Mutating a nanobody against an arthropod sulfiredoxin

The surface this nanobody covers on its target, an arthropod sulfiredoxin, consists mostly of strands, bordered by helices and loops. It combines a small hydrophobic patch with polar side chains and several glutamates. Nothing here is measured: every structure and every effect on binding is predicted.

The target sequence is MDNTIHSAGIAEVHNVPMSVIKRPIPSVLDEPKVQSLMATINSESSEGEVPPVDILWIIGSEGGNYYFSFGGCHRFEAYKRLNRETIKAKLVRSTLGDLYHYMGSSAPKYLA

The binder starts as EVQLVESGGGLVQAGGSLRLSCAASGFTFSDAYMDWYRQAPGKQRVVVASITPSGGTIYSNSVKGRFTISRDNAKNTVYLQMNSLKPEDTAVYYCAAFEVLGGGGFRLYWGQGTQVTVSS

Here is the predicted structure of the unmutated complex.
């Protein structure tokens, strides 16, 4: 796969499996915000009002796919506490350099 | 080679029903998260229904109560039962699969799409 090839799914919103998303930086959570979001997600009439989270999608040197989340900590926590198997997310095609922006020297030096 | 092949699309009058099927091969179907997406003319492709390996279902607000996603793991097939169809449901419908990888990621595979046209 060529780094210049544009994927049809880059701008789309997906129901992404929670189990594959890595959040390497601990969240600072406002409990009232989390509770409010949980109520919104649980309501059939208002669930659509919760914006998708952004997930950094990195394709490794051997074609592996890696998914990191840094923003949307209250939304992510709300889905987690509700034991949801998936989270509404937008995949943002990203690089190791983008990952270093969030993690600094803690970022992996290599992804296969 | 992963393949997802949709079928069951066609022309139907408003208020009618269609059942879409997606036959899958090339991955462990029973572990996969299966989705239906649609793309209306001139619009972005959006997810409309998802079914998890455990059988949990998720629907967009626009189809909730009218569409039902289901899976048959013995046949490696996912279905979309579409009832009470409206002209705004006119789109190409795509089957998709999220294959969860052992390294903590996933691959997203797409079918070729099947046209659904709802006449008023």
């Amino acid at each position: 796969m060529d780094n210049t090839i544009h994927s049809a799914g880059i701008a789309e919103v997906h129901n992404v499996p929670m189990s594959v998303i890595k959040r390497p930086i601990p969240s600072v959570l406002d409990e009232p915000k989390v509770q409010s979001l949980m109520a919104t997600i649980n309501s059939e009439s208002s669930e659509g009002e919760v914006p998708p989270v952004d997930i950094l999608w990195i394709i490794g040197s051997e074609g592996g796919n890696y998914y990191f989340s840094f923003g949307g900590c209250h939304r992510f926590e709300a889905y987690k506490r509700l034991n949801r198997e998936t989270i509404k997310a937008k995949l943002v095609r990203s690089t190791l350099g983008d990952l270093y922006h969030y993690m600094g020297s803690s970022a992996p030096k290599y992804l296969a | 080679e992963v393949q997802l092949v949709e079928s069951g699309g066609g022309l139907v009058q408003a208020g009618g029903s269609l059942r879409l099927s997606c036959a899958a091969s090339g991955f462990t179907f029973s572990d996969a998260y299966m989705d239906w997406y649609r793309q209306a003319p001139g619009k972005q492709r959006v997810v409309v229904a998802s079914i998890t390996p455990s059988g949990g279902t998720i629907y967009s607000n626009s189809v909730k109560g009218r569409f039902t996603i289901s899976r048959d793991n013995a046949k490696n097939t996912v279905y979309l039962q579409m009832n009470s169809l409206k002209p705004e449901d006119t789109a190409v419908y795509y089957c998709a699969a999220f294959e969860v990888l052992g390294g903590g990621g996933f691959r997203l595979y797409w079918g070729q799409g099947t046209q659904v046209t709802v006449s008023s």

Each round mutates the reference, meaning the best design so far, which at first is the starting binder.

Round 1 makes Y33→S in CDR1 and T52→K in CDR2. Binder Y33 rests on target P17 and T86, while T52 hydrogen-bonds to target E85. What consequence does the pair have for binding? Predicted binding becomes much weaker, and no reliable pose emerges. Losing either the ring or the short hydrogen bond could be responsible.

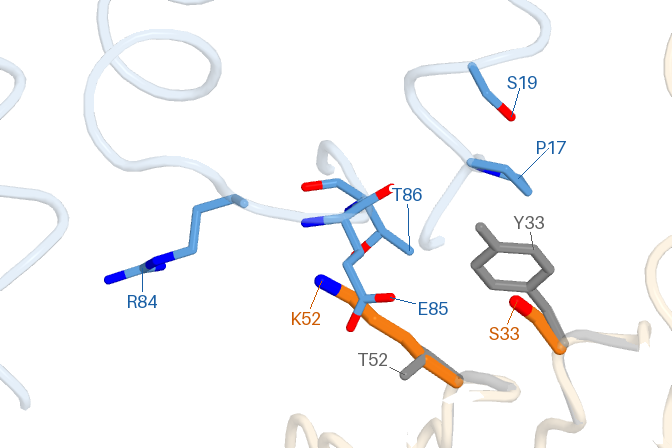
Y33→S and T52→K are overlaid on the reference pose near target P17, E85 and T86, with old side chains gray, new ones orange and target residues blue. In every panel, a dashed line is a polar contact in that particular model; the description keeps to bonds found in a majority of the models.

Round 2 makes G105→I in CDR3, where glycine grazes target V20, N65 and Y67. Is affinity left intact? No, predicted affinity drops. Isoleucine finds no lasting contact, and binder F106 loses its backbone hydrogen bond to target Y67 and its packing against L91. A side chain branched close to the backbone may distort this loop.

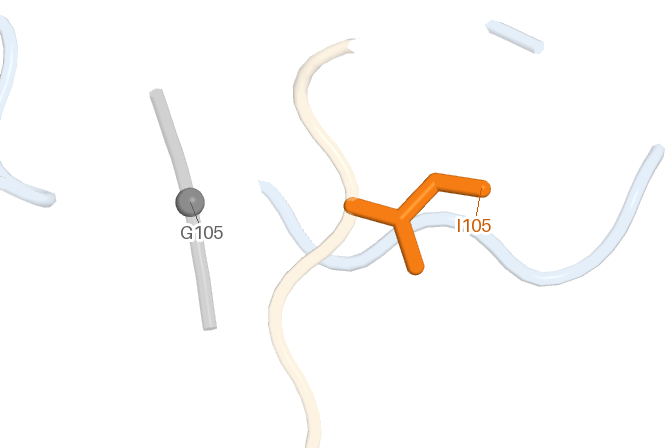
G105→I is shown with the old binder overlaid on the new pose and no target residue near enough to draw.

Round 3 makes I58→Y in CDR2, where isoleucine lightly touches target N15 and T86. In what direction, if any, does binding move? Sharply downward, in the prediction. The binder cannot be placed with confidence, perhaps because the ring is too bulky here.

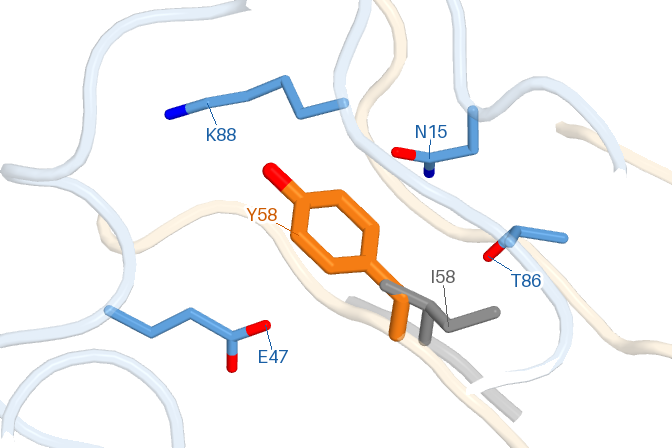
I58→Y is shown near target N15, E47, T86 and K88.

Round 4 makes T52→H, replacing the threonine that lies against target E85 and bonds to it. Does this variant bind more tightly than the reference? No, computed binding is far weaker, and the pose is uncertain. Histidine can also donate hydrogen bonds, so threonine's compact shape probably matters.

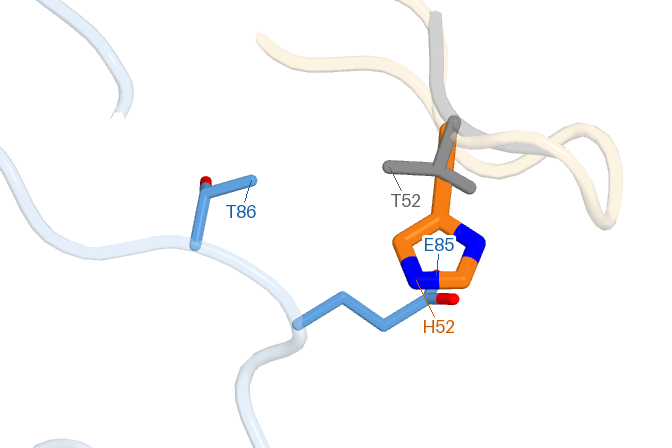
T52→H is overlaid on the reference pose beside target E85 and T86.

Round 5 pairs Y33→L, over target P17 and T86, with G105→V, near target V20, N65 and Y67. What happens to binding? It is predicted to weaken greatly, with no dependable pose. Leucine may be a poor substitute for a flat ring against proline, though the valine could also contribute.

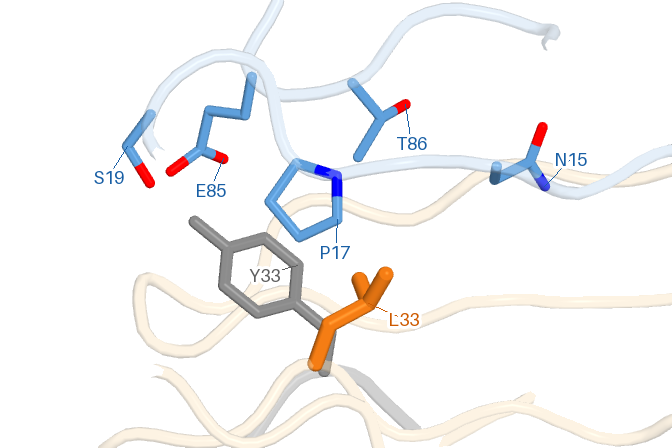
Y33→L is shown with target N15, P17 and T86.

Round 6 combines I58→Q, near target N15 and T86, with F106→W. Binder F106 lies on the hydrophobic patch of target V16, V20, Y67 and L91. Does affinity survive? No, modelled affinity falls steeply, and the pose is unresolved. Tryptophan may overfill the patch, but its effect cannot be separated from glutamine's.

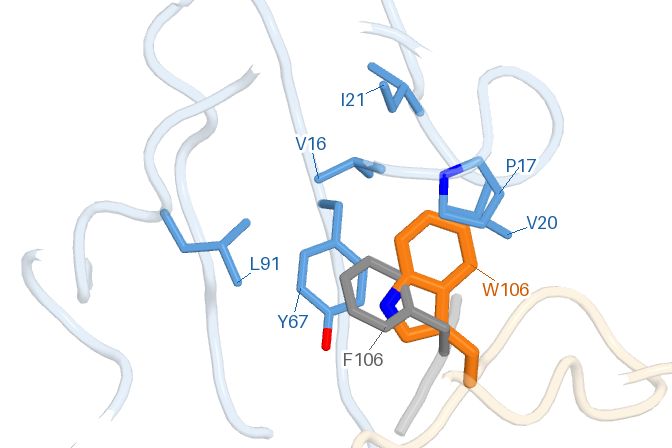
F106→W is overlaid on the reference pose among target V16, V20, Y67 and L91.

Round 7 makes I58→L and G105→V, replacing two residues that only brush the target. Which way does binding move? Downward in the prediction, with no trustworthy pose. Valine branches like the isoleucine of round 2 and may disturb the loop similarly, although neither mutation is isolated.

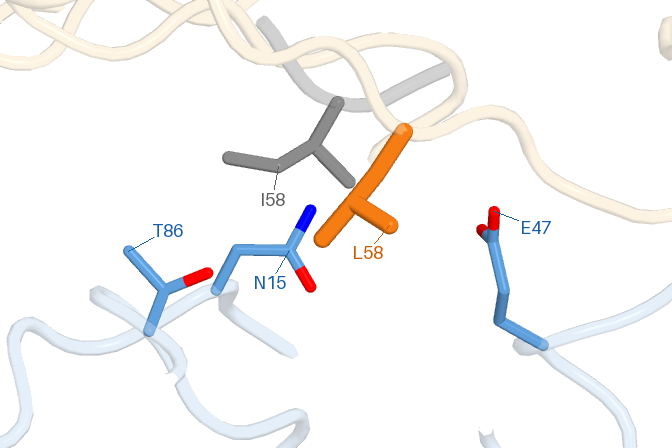
I58→L is shown near target N15, E47 and T86.

Round 8 makes T52→D, at the hydrogen bond to target E85, and G104→W, where glycine skims target V20. Is binding tighter than in the reference? No, it is predicted to be much weaker, and no convincing pose appears. Aspartate may repel the glutamate, and tryptophan may crowd CDR3.

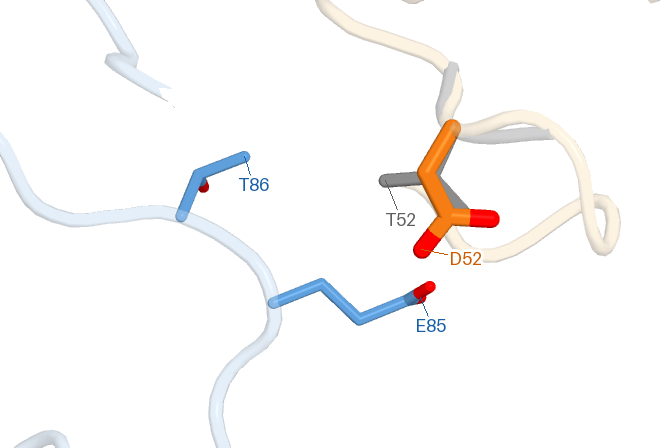
T52→D is overlaid on the reference pose next to target E85 and T86.

Round 9 makes G56→S, where glycine just reaches target E85, and F106→A, which takes the ring off the hydrophobic patch. What is the consequence? Predicted binding becomes stronger, and this variant becomes the reference. Binder S56 hydrogen-bonds to target E85. A106 still touches target V20 and Y67 and pairs its backbone with that of target N65, while binder F98 gains contact with target V16 and Y67. The added hydroxyl, a resettled CDR3 or both may explain the gain.

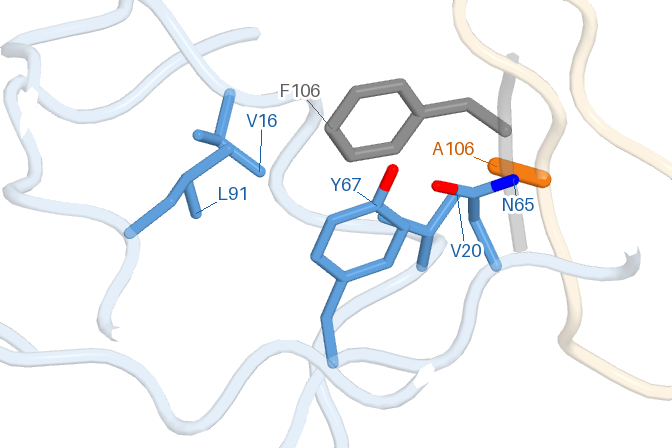
F106→A is shown with target V16, V20, N65 and Y67.

Round 10 makes I58→E, near target N15 and T86, and A106→L, at the backbone pairing with target N65. Is affinity preserved? No, computed affinity drops. Binder E58 forms a salt bridge with target R84 but approaches the like charge of target E47. L106 packs against target P17, V20 and Y67, and its backbone bonds to Y67 instead of N65. Repulsion or the lost pairing may outweigh the new contacts.

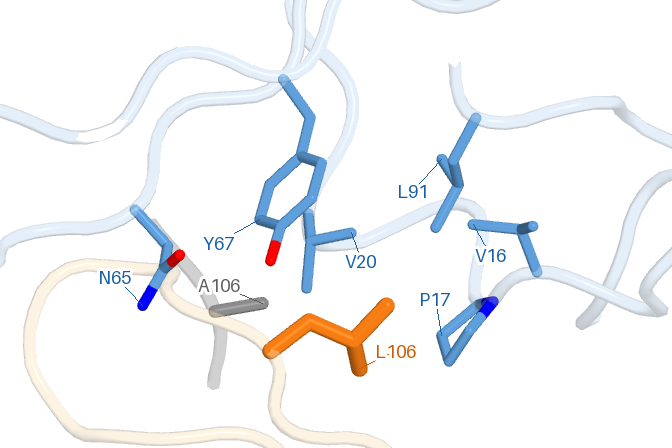
A106→L is shown with target P17, V20, N65 and Y67.

Round 11 makes F98→I in CDR3, removing a ring that touches target V16, P17 and Y67. In which direction does binding go? Upward, by prediction, so the mutation is kept. Isoleucine packs only against target P17. Binder A106 gives up its packing but gains further backbone hydrogen bonding to target N65, suggesting that less bulk lets the loop lie better along that strand.

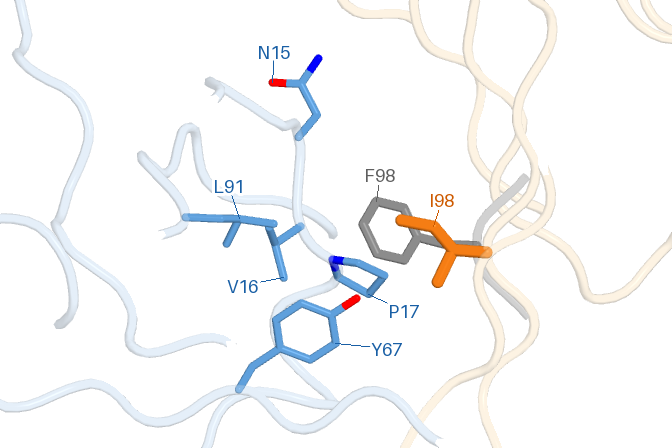
F98→I is shown near target V16, P17 and Y67.

Round 12 makes D31→S, at a CDR1 position with no steady contact, and G105→L, where glycine now grazes target V20, N65 and Y66. Does the variant bind more tightly than the reference? Yes, it is predicted to, and both mutations carry forward. Binder L105 packs against target G64 and Y66, and binder R107 gains a hydrogen bond to the backbone of target G63. Since S31 still makes no steady contact, leucine is the likelier cause, though it is not tested alone. Both its branching and the surrounding loop differ from round 2.

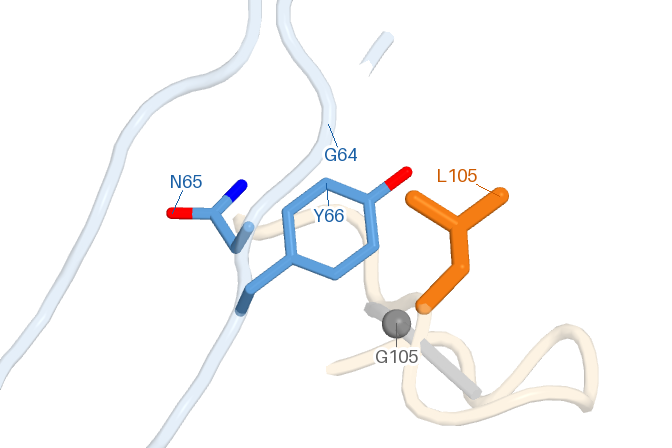
G105→L is shown beside target G64, N65 and Y66.

Round 13 makes P53→T in CDR2, where proline has no lasting target contact. What does this do to binding? Modelled binding becomes weaker. Threonine brushes target E85, and CDR3 gains some packing, so the contacts do not explain the loss. Proline may help hold CDR2 in shape.

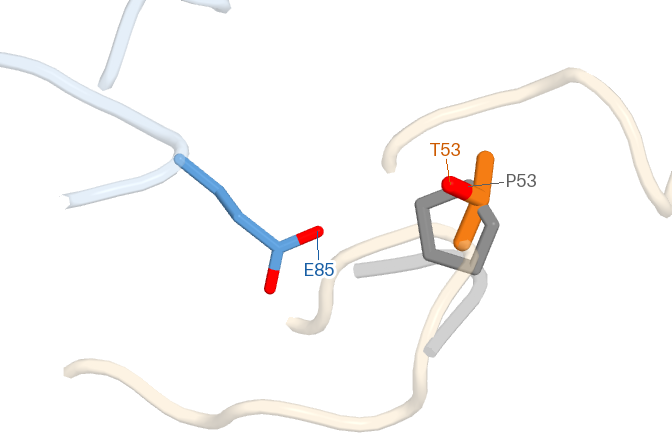
P53→T is shown near target E85.

Round 14 makes S56→G and A106→F, reverting residues that hydrogen-bond to target E85 and N65, respectively. Does affinity hold? No, predicted affinity drops sharply. Glycine loses the bond to target E85. Binder F106 packs against target V20 and Y67 and keeps a bond to N65, but the backbone pairing disappears, as does the bond from binder R107 to target G63. The added packing apparently cannot offset these losses.

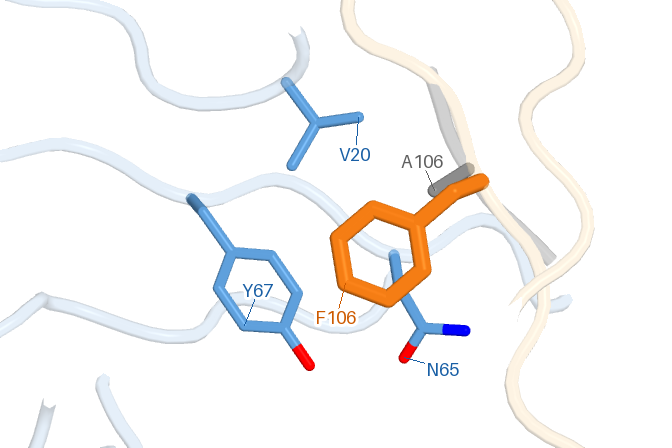
A106→F is shown with target V20, N65 and Y67.

Round 15 makes G103→Y, where glycine grazes target K22, and L108→F, where leucine lightly touches target H14, W57 and N65. Where does binding move? Far downward, as computed. Neither ring makes more than glancing contact, and binder R45 loses its salt bridge to target E12. The extra bulk may shift the binder without anchoring it.

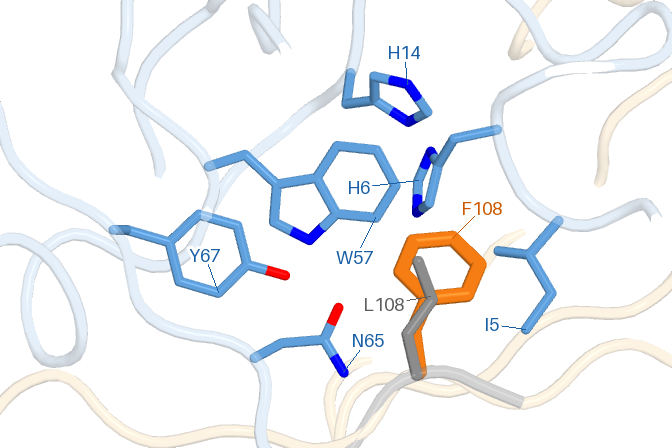
L108→F is shown near target H14, W57, N65 and Y67.

Round 16 makes I98→F, where isoleucine rests on target P17. Is this variant tighter than the reference? No, its predicted binding is weaker. The ring again reaches target V16 and Y67, but binder A106 loses its backbone pairing with target N65, and binder L105 leaves target G64. As in round 11, the fit of the loop seems to matter more than the ring's contacts.

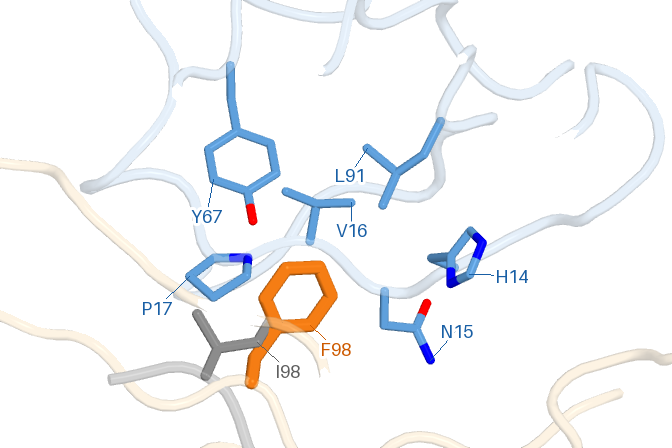
I98→F is shown with target V16, P17 and Y67.

Round 17 combines I58→Y, near target N15 and T86, with I98→F, over target P17. What follows for binding? It becomes much weaker in the prediction. Tyrosine packs against target N15, phenylalanine repeats its contacts, and the backbone pairing with target N65 is again lost. The drop exceeds that of round 16, which points to an added cost of tyrosine, consistent with round 3.

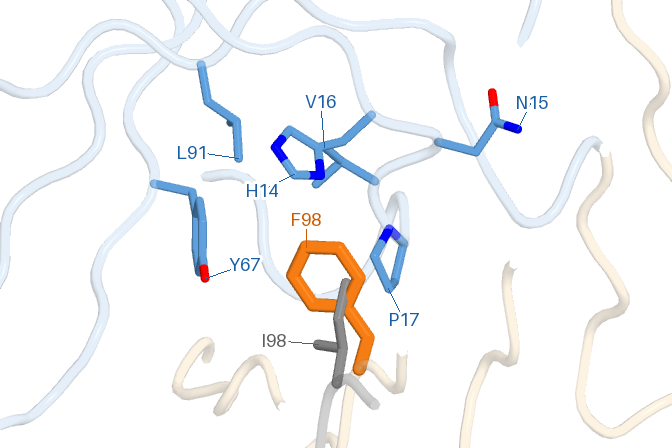
I98→F is shown among target N15, V16, P17 and Y67.

Round 18 makes A106→Y, replacing the alanine whose backbone bonds to target N65. Does affinity remain intact? No, it is expected to fall greatly, and the binder has no reliable placement. A large ring probably keeps the loop from lying close to the target strand.

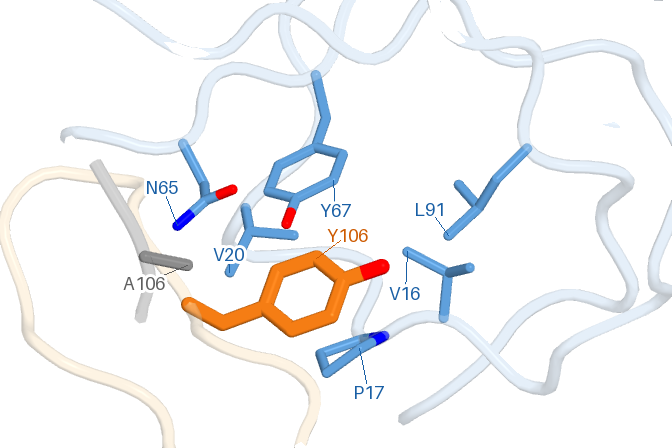
A106→Y is shown with target V20, N65 and Y67.

The best design overall comes from round 12 and carries D31→S, G56→S, F98→I, G105→L and F106→A. It is predicted to bind far better than the start, with a confidently modelled interface.

Its sequence is EVQLVESGGGLVQAGGSLRLSCAASGFTFSSAYMDWYRQAPGKQRVVVASITPSGSTIYSNSVKGRFTISRDNAKNTVYLQMNSLKPEDTAVYYCAAIEVLGGGLARLYWGQGTQVTVSS

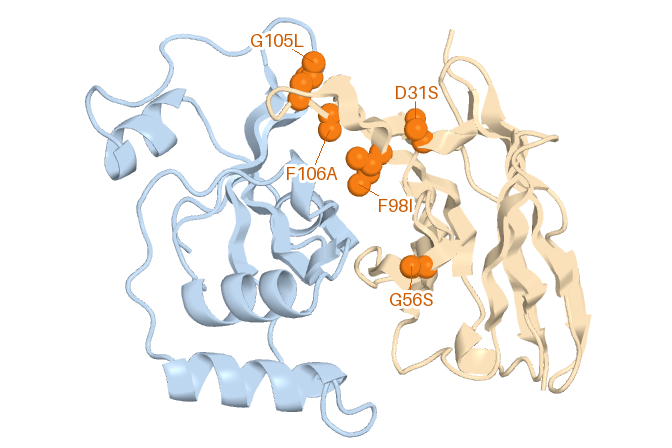
The final complex shows the target in pale blue and the binder in pale orange, with side chains that differ from the start as orange spheres.

The predictions favor small hydroxyl side chains around target E85, supplied by binder T52, S54 and S56, with P53 retained between them. Binder Y33, I98 and V100 give target P17 an aromatic and aliphatic cover. Binder S50 hydrogen-bonds to target N15, and the framework contributes Y37 and W110 against target H14, plus R45 opposite target E12. In CDR3, the favored arrangement has isoleucine at 98, a small alanine at 106 whose backbone pairs with target N65, leucine at 105 against target G64 and Y66, and R107 bonding to the backbone of target E62 and G63.

The predictions argue against larger or charged residues at binder position 52, tyrosine at 58, and aromatic rings at 98 or 106 or at 103 and 108 together. This target appears to reward a close backbone fit and well-placed hydrogen bonds more than added bulk on its hydrophobic patch.